# Designing a minibinder against a SUKH-3 immunity protein

The target is a SUKH-3 immunity protein from a Streptomycetaceae toxin-antitoxin system.

Target sequence: MSGTDGRTGVPALREALGGAAEVEVHPFDPERACADYAEEGYQVTDRLREFLAAWGGLTVTWRFRGAETALTTATGPTLESTHAFPRSVGIWSRRLGQQVALVGTAFGTEEALLLAEDGDVLLVGDAGFQRVGRGFAEAVRRLVAADYDRTFFWPDPPTPAAG

Starting binder sequence: LDPRFALYLERIRQLGDRKRYFVTIDDRRDEPVIDFAVTVPADMPDDRVAEAIEAEADATLERAARR

The two are predicted to dock like this:
């Protein structure tokens, strides 16, 4: 679906955030975004297509620890991430037991946002992974409110002996 | 750098007068552990680039180990 009509989740996101964050909606073409992802080496799954149609091309700005910060699902900045290369995303999908997709960046470029097939939203950066919440709008709300589990982890290969 | 790990150069991107090196720290089992990048002056000699990449890989592994 084109432009504003295609991003049907934005009104719910703005309602969930209230005045705590600013949501900027950029011009966005989901088909162009899918082509850009594929060109960079990412697998374009049905889940990623669905995400881009609903949530692509957004920037959310809020105050975090006294400073302004942002997350974005805009394709250019997302594909410039230094924390979620295509091969790594594939390996992490295997280790997590479900596909994950690179969908954005958060805290400027310090973190990459990943979306799992079950709707779980994760951050990944230098310190590891964090589980933010289930569903993109809820995850953004939790990020803005600083109301999420900040435990870091790495998805390790399972060992047979560790059971 | 711990000999168990290897560095895999994913990409080099020119950013004006700087270059960004995109690097994965690989387990010897050919599975990535951690992705990182290093941005250096574009005219940095290759041996200095290698030193910068290895230093950041060591720092990254040290941060990962403290979890």

Nothing here is measured: every structure and every effect on binding is a model's prediction.

## Step 1: E to N at position 10

Q: Binder E10, on the first strand, rests against target F85. Real talk, is E to N at position 10 bad news for binding?

A: No, good news: predicted binding rises, and this variant becomes the parent, the design that further mutations build on. N10 still touches F85, so a shorter, uncharged side chain may be a better neighbour for that ring.

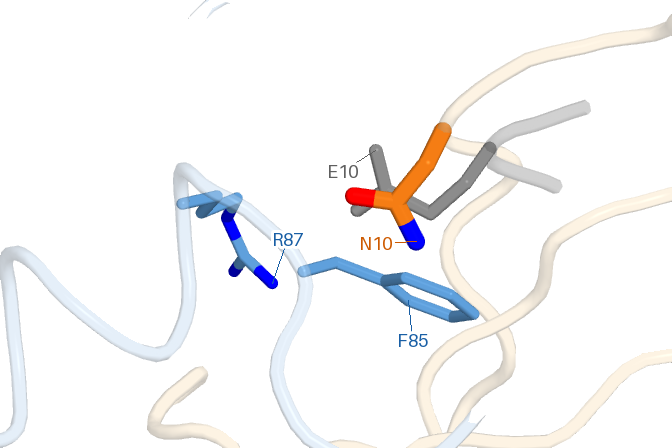
E to N at position 10 near target F85 and R87, with the old side chain gray, the new one orange and target residues blue. Each close-up shows one of several predicted models, with close polar atoms joined by dashes; the text counts only contacts that most of the models share.

## Step 2: F to H at position 22, T to R at position 60

Q: Binder F22, on the second strand, lies against target F85, while T60, on the binder's helix, grazes target D126. Can a variant with H22 and R60 out-bind the parent?

A: Yes, by a wide predicted margin, and both mutations are kept. H22 preserves the F85 contact, and R60 reaches D126 to form a salt bridge. That charge pair is a plausible source of the gain, though the two mutations' shares cannot be separated.

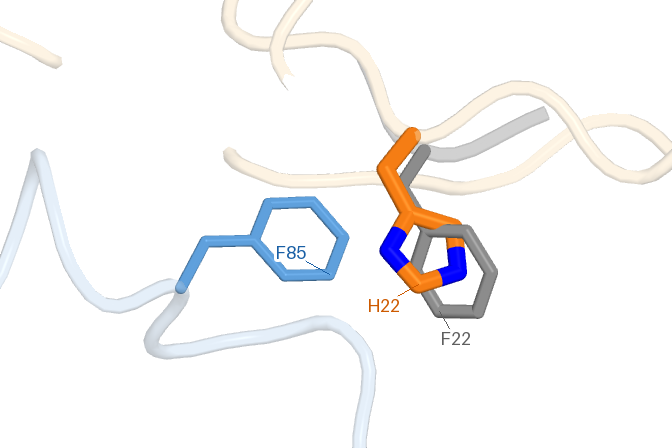
F to H at position 22, beside target F85.

## Step 3: T to S at position 24

Q: Binder T24, on the second strand, skims target F85, R87 and S88. Would T to S disrupt binding?

A: No, it enhances predicted binding, and S24 is carried forward. Its own contacts stay just as light. Binder R29 gains a salt bridge to target D156 and a hydrogen bond to the P157 backbone, but nears the like-charged R95. Binder P32 and A64 lose touch with target W92 and D126, respectively. Dropping a methyl group may let the nearby loop resettle, but the contacts offer no clear explanation.

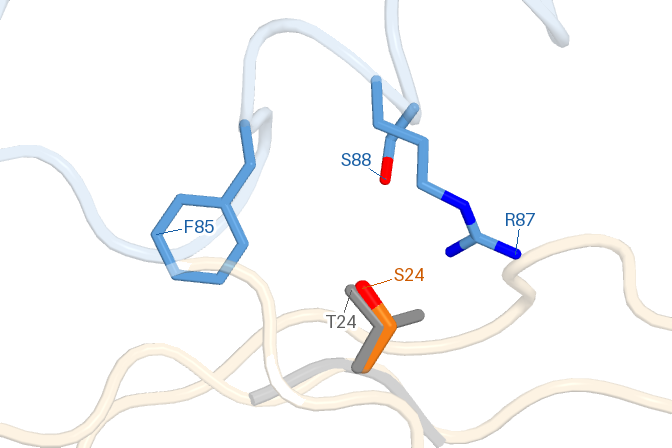
T to S at position 24, near target F85, R87 and S88.

## Step 4: D to G at position 30

Q: Binder loop residue D30 hydrogen-bonds to target R87 through its backbone. Does D to G make a stronger or weaker binder?

A: Neither: it is predicted to be about on par, so the parent stays. G30 only brushes R87, and binder R29 loses its links to target D156 and P157, which suggests that these loop contacts contribute little.

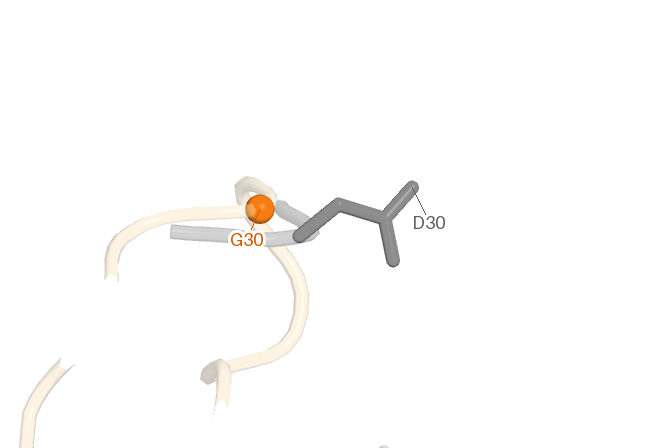
D to G at position 30, with no target residue close enough to draw.

## Step 5: Y to R at position 8, I to V at position 34

Q: Binder Y8, on the first strand, leans on target R87, and binder I34, on the third, meets target D126. What do R8 and V34 together do to complex formation?

A: It is predicted to be disfavoured, and neither is kept. V34 retains its contact, while R8 puts a positive charge against R87, and binder N10 loses target F85. Repulsion is a likely cause, although the smaller valine may contribute.

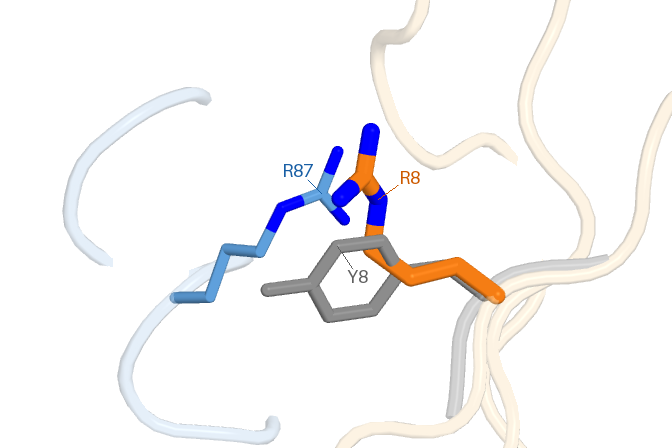
Y to R at position 8, beside target R87.

## Step 6: D to Y at position 35, F to M at position 36

Q: On the third strand, binder D35 nestles against target H83 and F85, hydrogen-bonding to S88 and the F85 backbone. Binder F36 pairs backbone to backbone with target T82. With Y35 and M36, would the binder hold on more firmly?

A: No, far less firmly in the prediction, and both are dropped. No reliable bound arrangement emerges. A bulky tyrosine probably cannot reproduce aspartate's hydrogen bonds, but the methionine may also unsettle the fold.

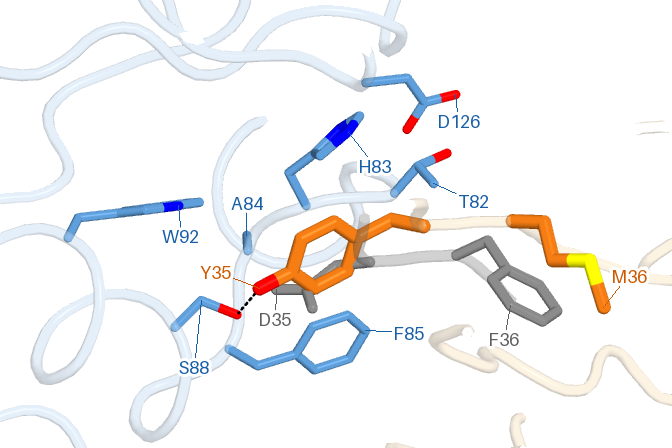
D to Y at position 35 and F to M at position 36, near target T82, H83, F85 and S88.

## Step 7: A to V at position 65

Q: Binder A65, on the helix, has no lasting contact with the target. Is A to V bad news for binding?

A: No, the prediction is neutral news, and the parent stands. V65 finds no steady partner either, which probably explains the tie. Binder R29 again loses target D156 and P157 at no evident cost.

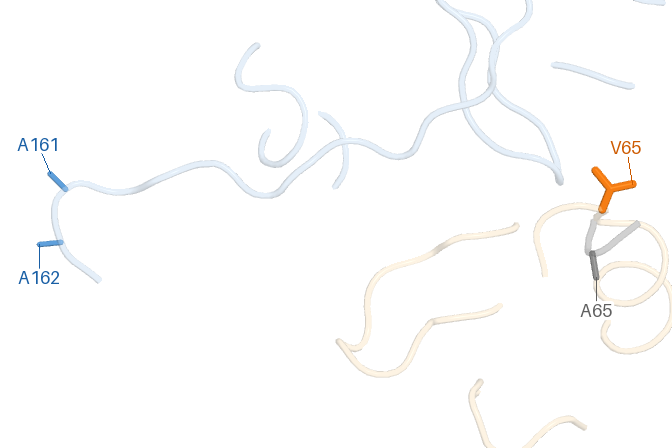
A to V at position 65, with target A161 and A162.

## Step 8: R to M at position 4

Q: Binder R4, in a loop near the chain's start, lightly touches target P160. Can the R to M variant out-bind the parent?

A: No, it is predicted to fall far short, so R4 stays. M4 has no stable target contact. Binder R11 gains a hydrogen bond to the backbone of target E40, and binder R29 loses its bond to target P157. These small changes do not explain so large a drop.

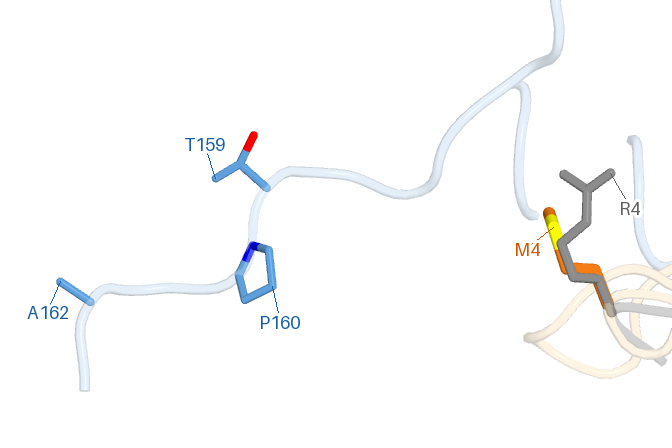
R to M at position 4, near target T159, P160 and A162.

## Step 9: R to K at position 13, E to D at position 31

Q: Binder R13, on the first strand, forms a salt bridge with target E40. Binder loop residue E31 forms one with target R95, touches I91 and sits near the like-charged D156. Would K13 and D31 disrupt binding?

A: No, modelled binding improves, and both join the parent. The two salt bridges survive, while binder P32 regains target W92 and binder A64 regains target D126. The shorter D31 gives up I91 but no longer crowds D156, which may ease repulsion, though K13 could share the credit.

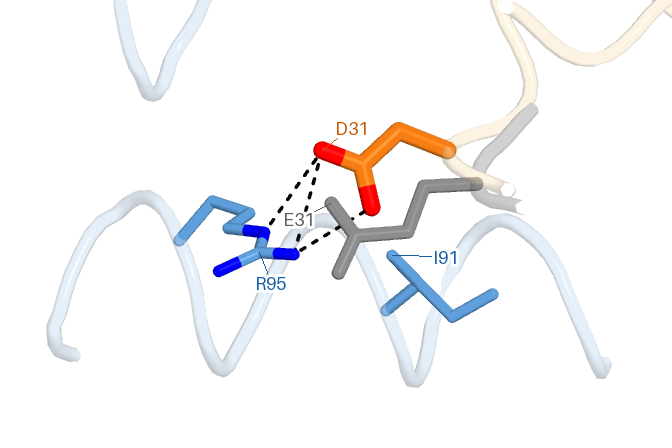
E to D at position 31, near target I91 and R95.

## Step 10: A to Q at position 37

Q: Binder A37, on the third strand, sits against target T82. Is the A to Q variant a stronger or weaker binder?

A: Neither: predicted binding is about level, and A37 remains. Q37 touches target F85 and hydrogen-bonds to the backbones of E80 and T82, but binder F36 loses its backbone bond to target T82. The gains and the loss may cancel.

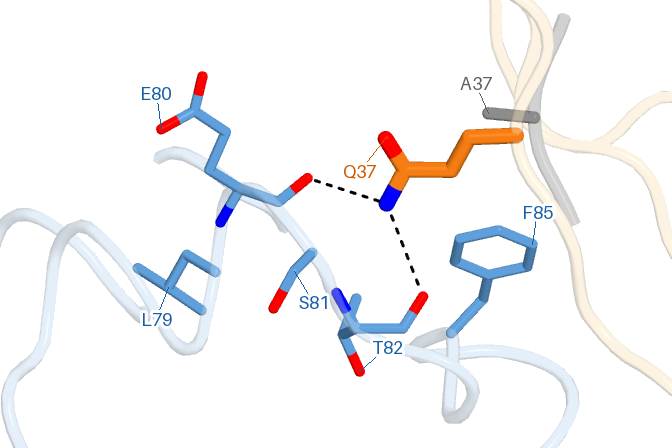
A to Q at position 37, near target E80, T82 and F85.

## Step 11: P to L at position 32

Q: Binder loop residue P32 tucks against target helix residues S88, I91 and W92, and its backbone hydrogen-bonds to W92. How does P to L affect complex formation?

A: It is predicted to be strongly disfavoured, so P32 stays. L32 lies against target W154 instead, and binder V33 moves from W154 to S88. Binder D30 and D31 gain backbone bonds to target R95, but the D31 salt bridge disappears. Proline's compact, rigid ring probably holds the loop in a shape that fits the helix.

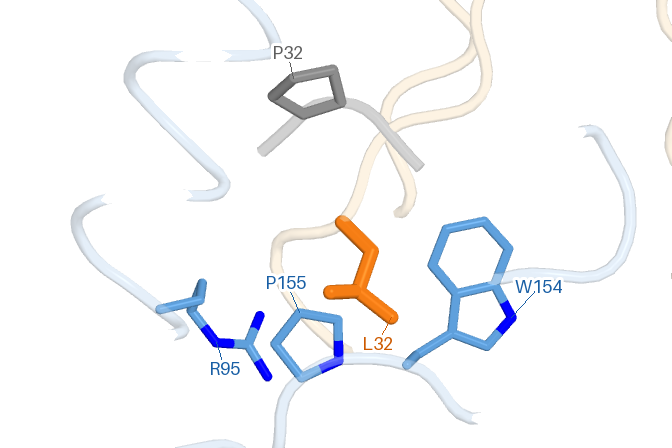
P to L at position 32 near target R95, W154 and P155, with the old binder laid onto the new pose.

## Step 12: S to T at position 24

Q: Binder S24 makes glancing contact with target F85, R87 and S88. With threonine restored, would the binder hold on more firmly?

A: No, less firmly by the model's estimate, and S24 is retained. T24 makes the same faint contacts, but binder P32 loses its hydrogen bond to target W92. As in step 3, serine comes out ahead, perhaps through an indirect effect on the loop.

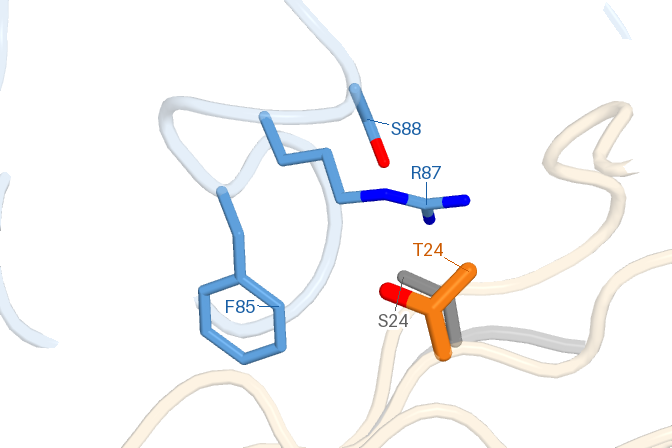
S to T at position 24, near target F85, R87 and S88.

## Step 13: K to H at position 13, P to F at position 32

Q: Binder K13 pairs with target E40, and binder P32 fits against target S88, I91 and W92. Real talk, are H13 and F32 bad news?

A: Yes, predicted binding suffers badly, and both are discarded. H13, likely uncharged, loses the salt bridge. F32 moves to target W154, the binder shifts, and its D31 loses the bridge to target R95. The resemblance to step 11 points to the missing proline, though both mutations may hurt.

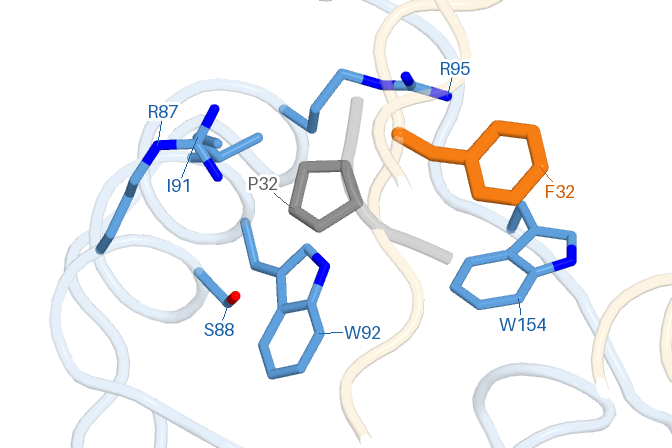
P to F at position 32, with target S88, I91, W92 and W154.

## Step 14: R to H at position 20, D to W at position 26

Q: On the second strand, binder R20 hydrogen-bonds to the backbone of target E80, and binder D26 forms a salt bridge with target R87. Can a variant with H20 and W26 out-bind the parent?

A: No, its computed binding is much weaker, and the parent is unchanged. H20 has no steady partner, W26 lies against target R87 and I91, and binder Y8 gains a hydrogen bond to R87. These additions apparently cannot replace the lost polar links, although neither mutation is tested alone.

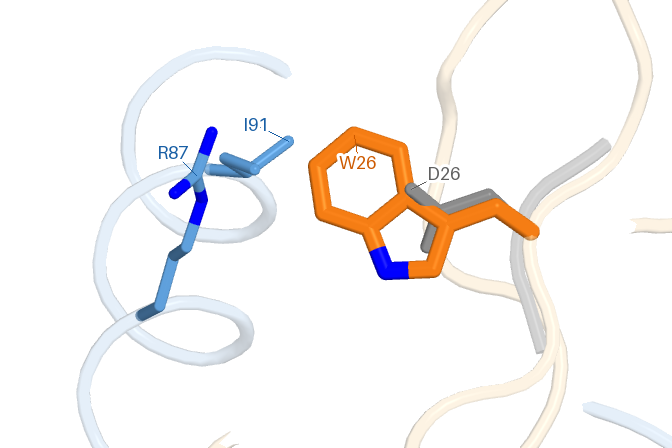
D to W at position 26, beside target R87 and I91.

## Step 15: H to R at position 22, P to I at position 32

Q: Binder H22 touches target F85, and binder P32 meets target S88, I91 and W92. Would R22 and I32 disrupt binding?

A: Yes, severely in the model, so neither is adopted. R22 keeps F85 and adds salt bridges to target E40 and E80, plus a hydrogen bond to the L79 backbone. But I32 turns to target W154 and the binder shifts. Losing proline plausibly outweighs the new bonds, though R22's own effect is unknown.

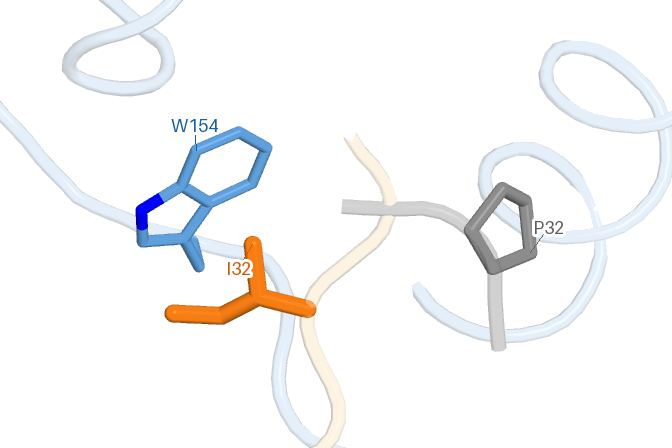
P to I at position 32 near target W154, with the old binder laid onto the new pose.

## Step 16: R to G at position 60

Q: Binder R60 reaches from the helix to form a salt bridge with target D126. Is the R to G variant a stronger or weaker binder?

A: It is predicted to be much weaker, and R60 stays. The model cannot place this variant with confidence. Glycine removes the charge pair, but the starting design docks with threonine here, so glycine's tendency to loosen helices may also matter.

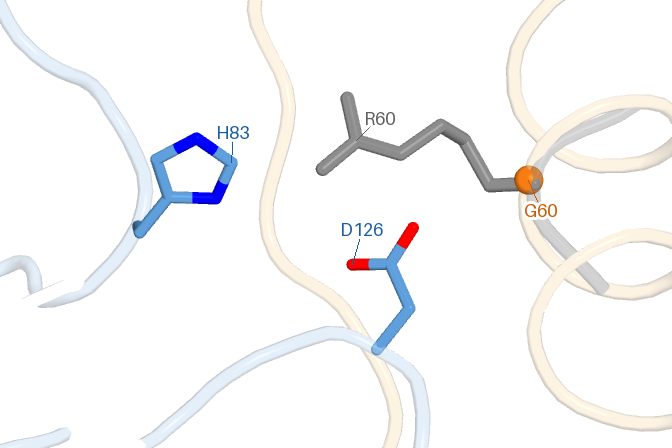
R to G at position 60 near target H83 and D126, with the variant laid onto the parent's pose.

## Step 17: P to D at position 32, F to L at position 36

Q: Binder P32 rests on target S88, I91 and W92, and binder F36 shares a backbone hydrogen bond with target T82. What do D32 and L36 mean for complex formation?

A: It is predicted to be heavily disfavoured, and both are rejected. The placement is too uncertain to read contacts from. Aspartate probably sacrifices loop rigidity and brings charge to a largely nonpolar patch, while L36 may add a cost of its own.

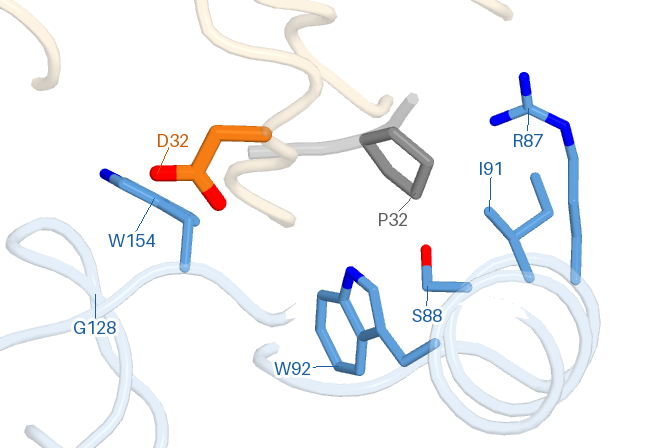
P to D at position 32 near target S88, I91 and W92, with the variant laid onto the parent's pose.

## The resulting design

The best design is the one from step 9: LDPRFALYLNRIKQLGDRKRYHVSIDDRRDDPVIDFAVTVPADMPDDRVAEAIEAEADARLERAARR

It differs from the start by N10, K13, H22, S24, D31 and R60. It is predicted to bind far better, with a confidently modelled interface.

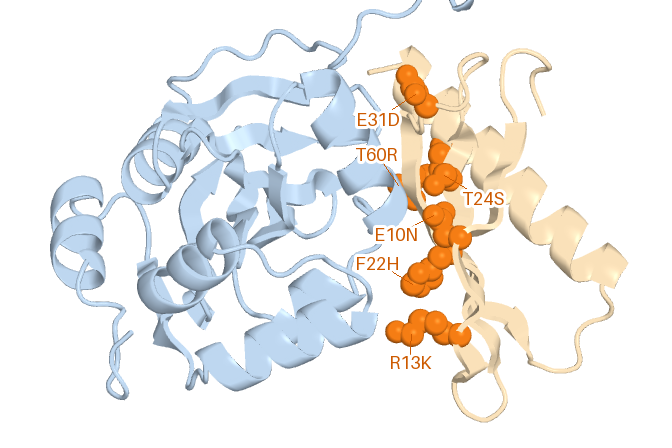
The final complex, with the target pale blue, the binder pale orange and side chains that differ from the start as orange spheres.

## What this target wants

The predictions favour a binder with proline at position 32, fitted against target S88, I91 and W92. They also favour keeping binder D35, which hydrogen-bonds to target F85 and S88, and binder F36, whose backbone pairs with target T82, although neither is mutated alone.

Around these, the favoured designs match charges: binder R60 with target D126, binder R11 and K13 with target E40, binder D26 with target R87, and binder D31 with target R95. Near target F85, the model prefers asparagine to glutamate at binder position 10 and serine to threonine at 24, and it accommodates histidine at 22.

The predictions argue against replacing binder P32, putting glycine at 60 or, for unclear reasons, putting methionine at 4. Paired mutations also caution against a positive charge beside target R87, and against giving up the polar links of binder R20 and D26. Extra contacts do not guarantee better predicted binding, especially when they displace existing ones.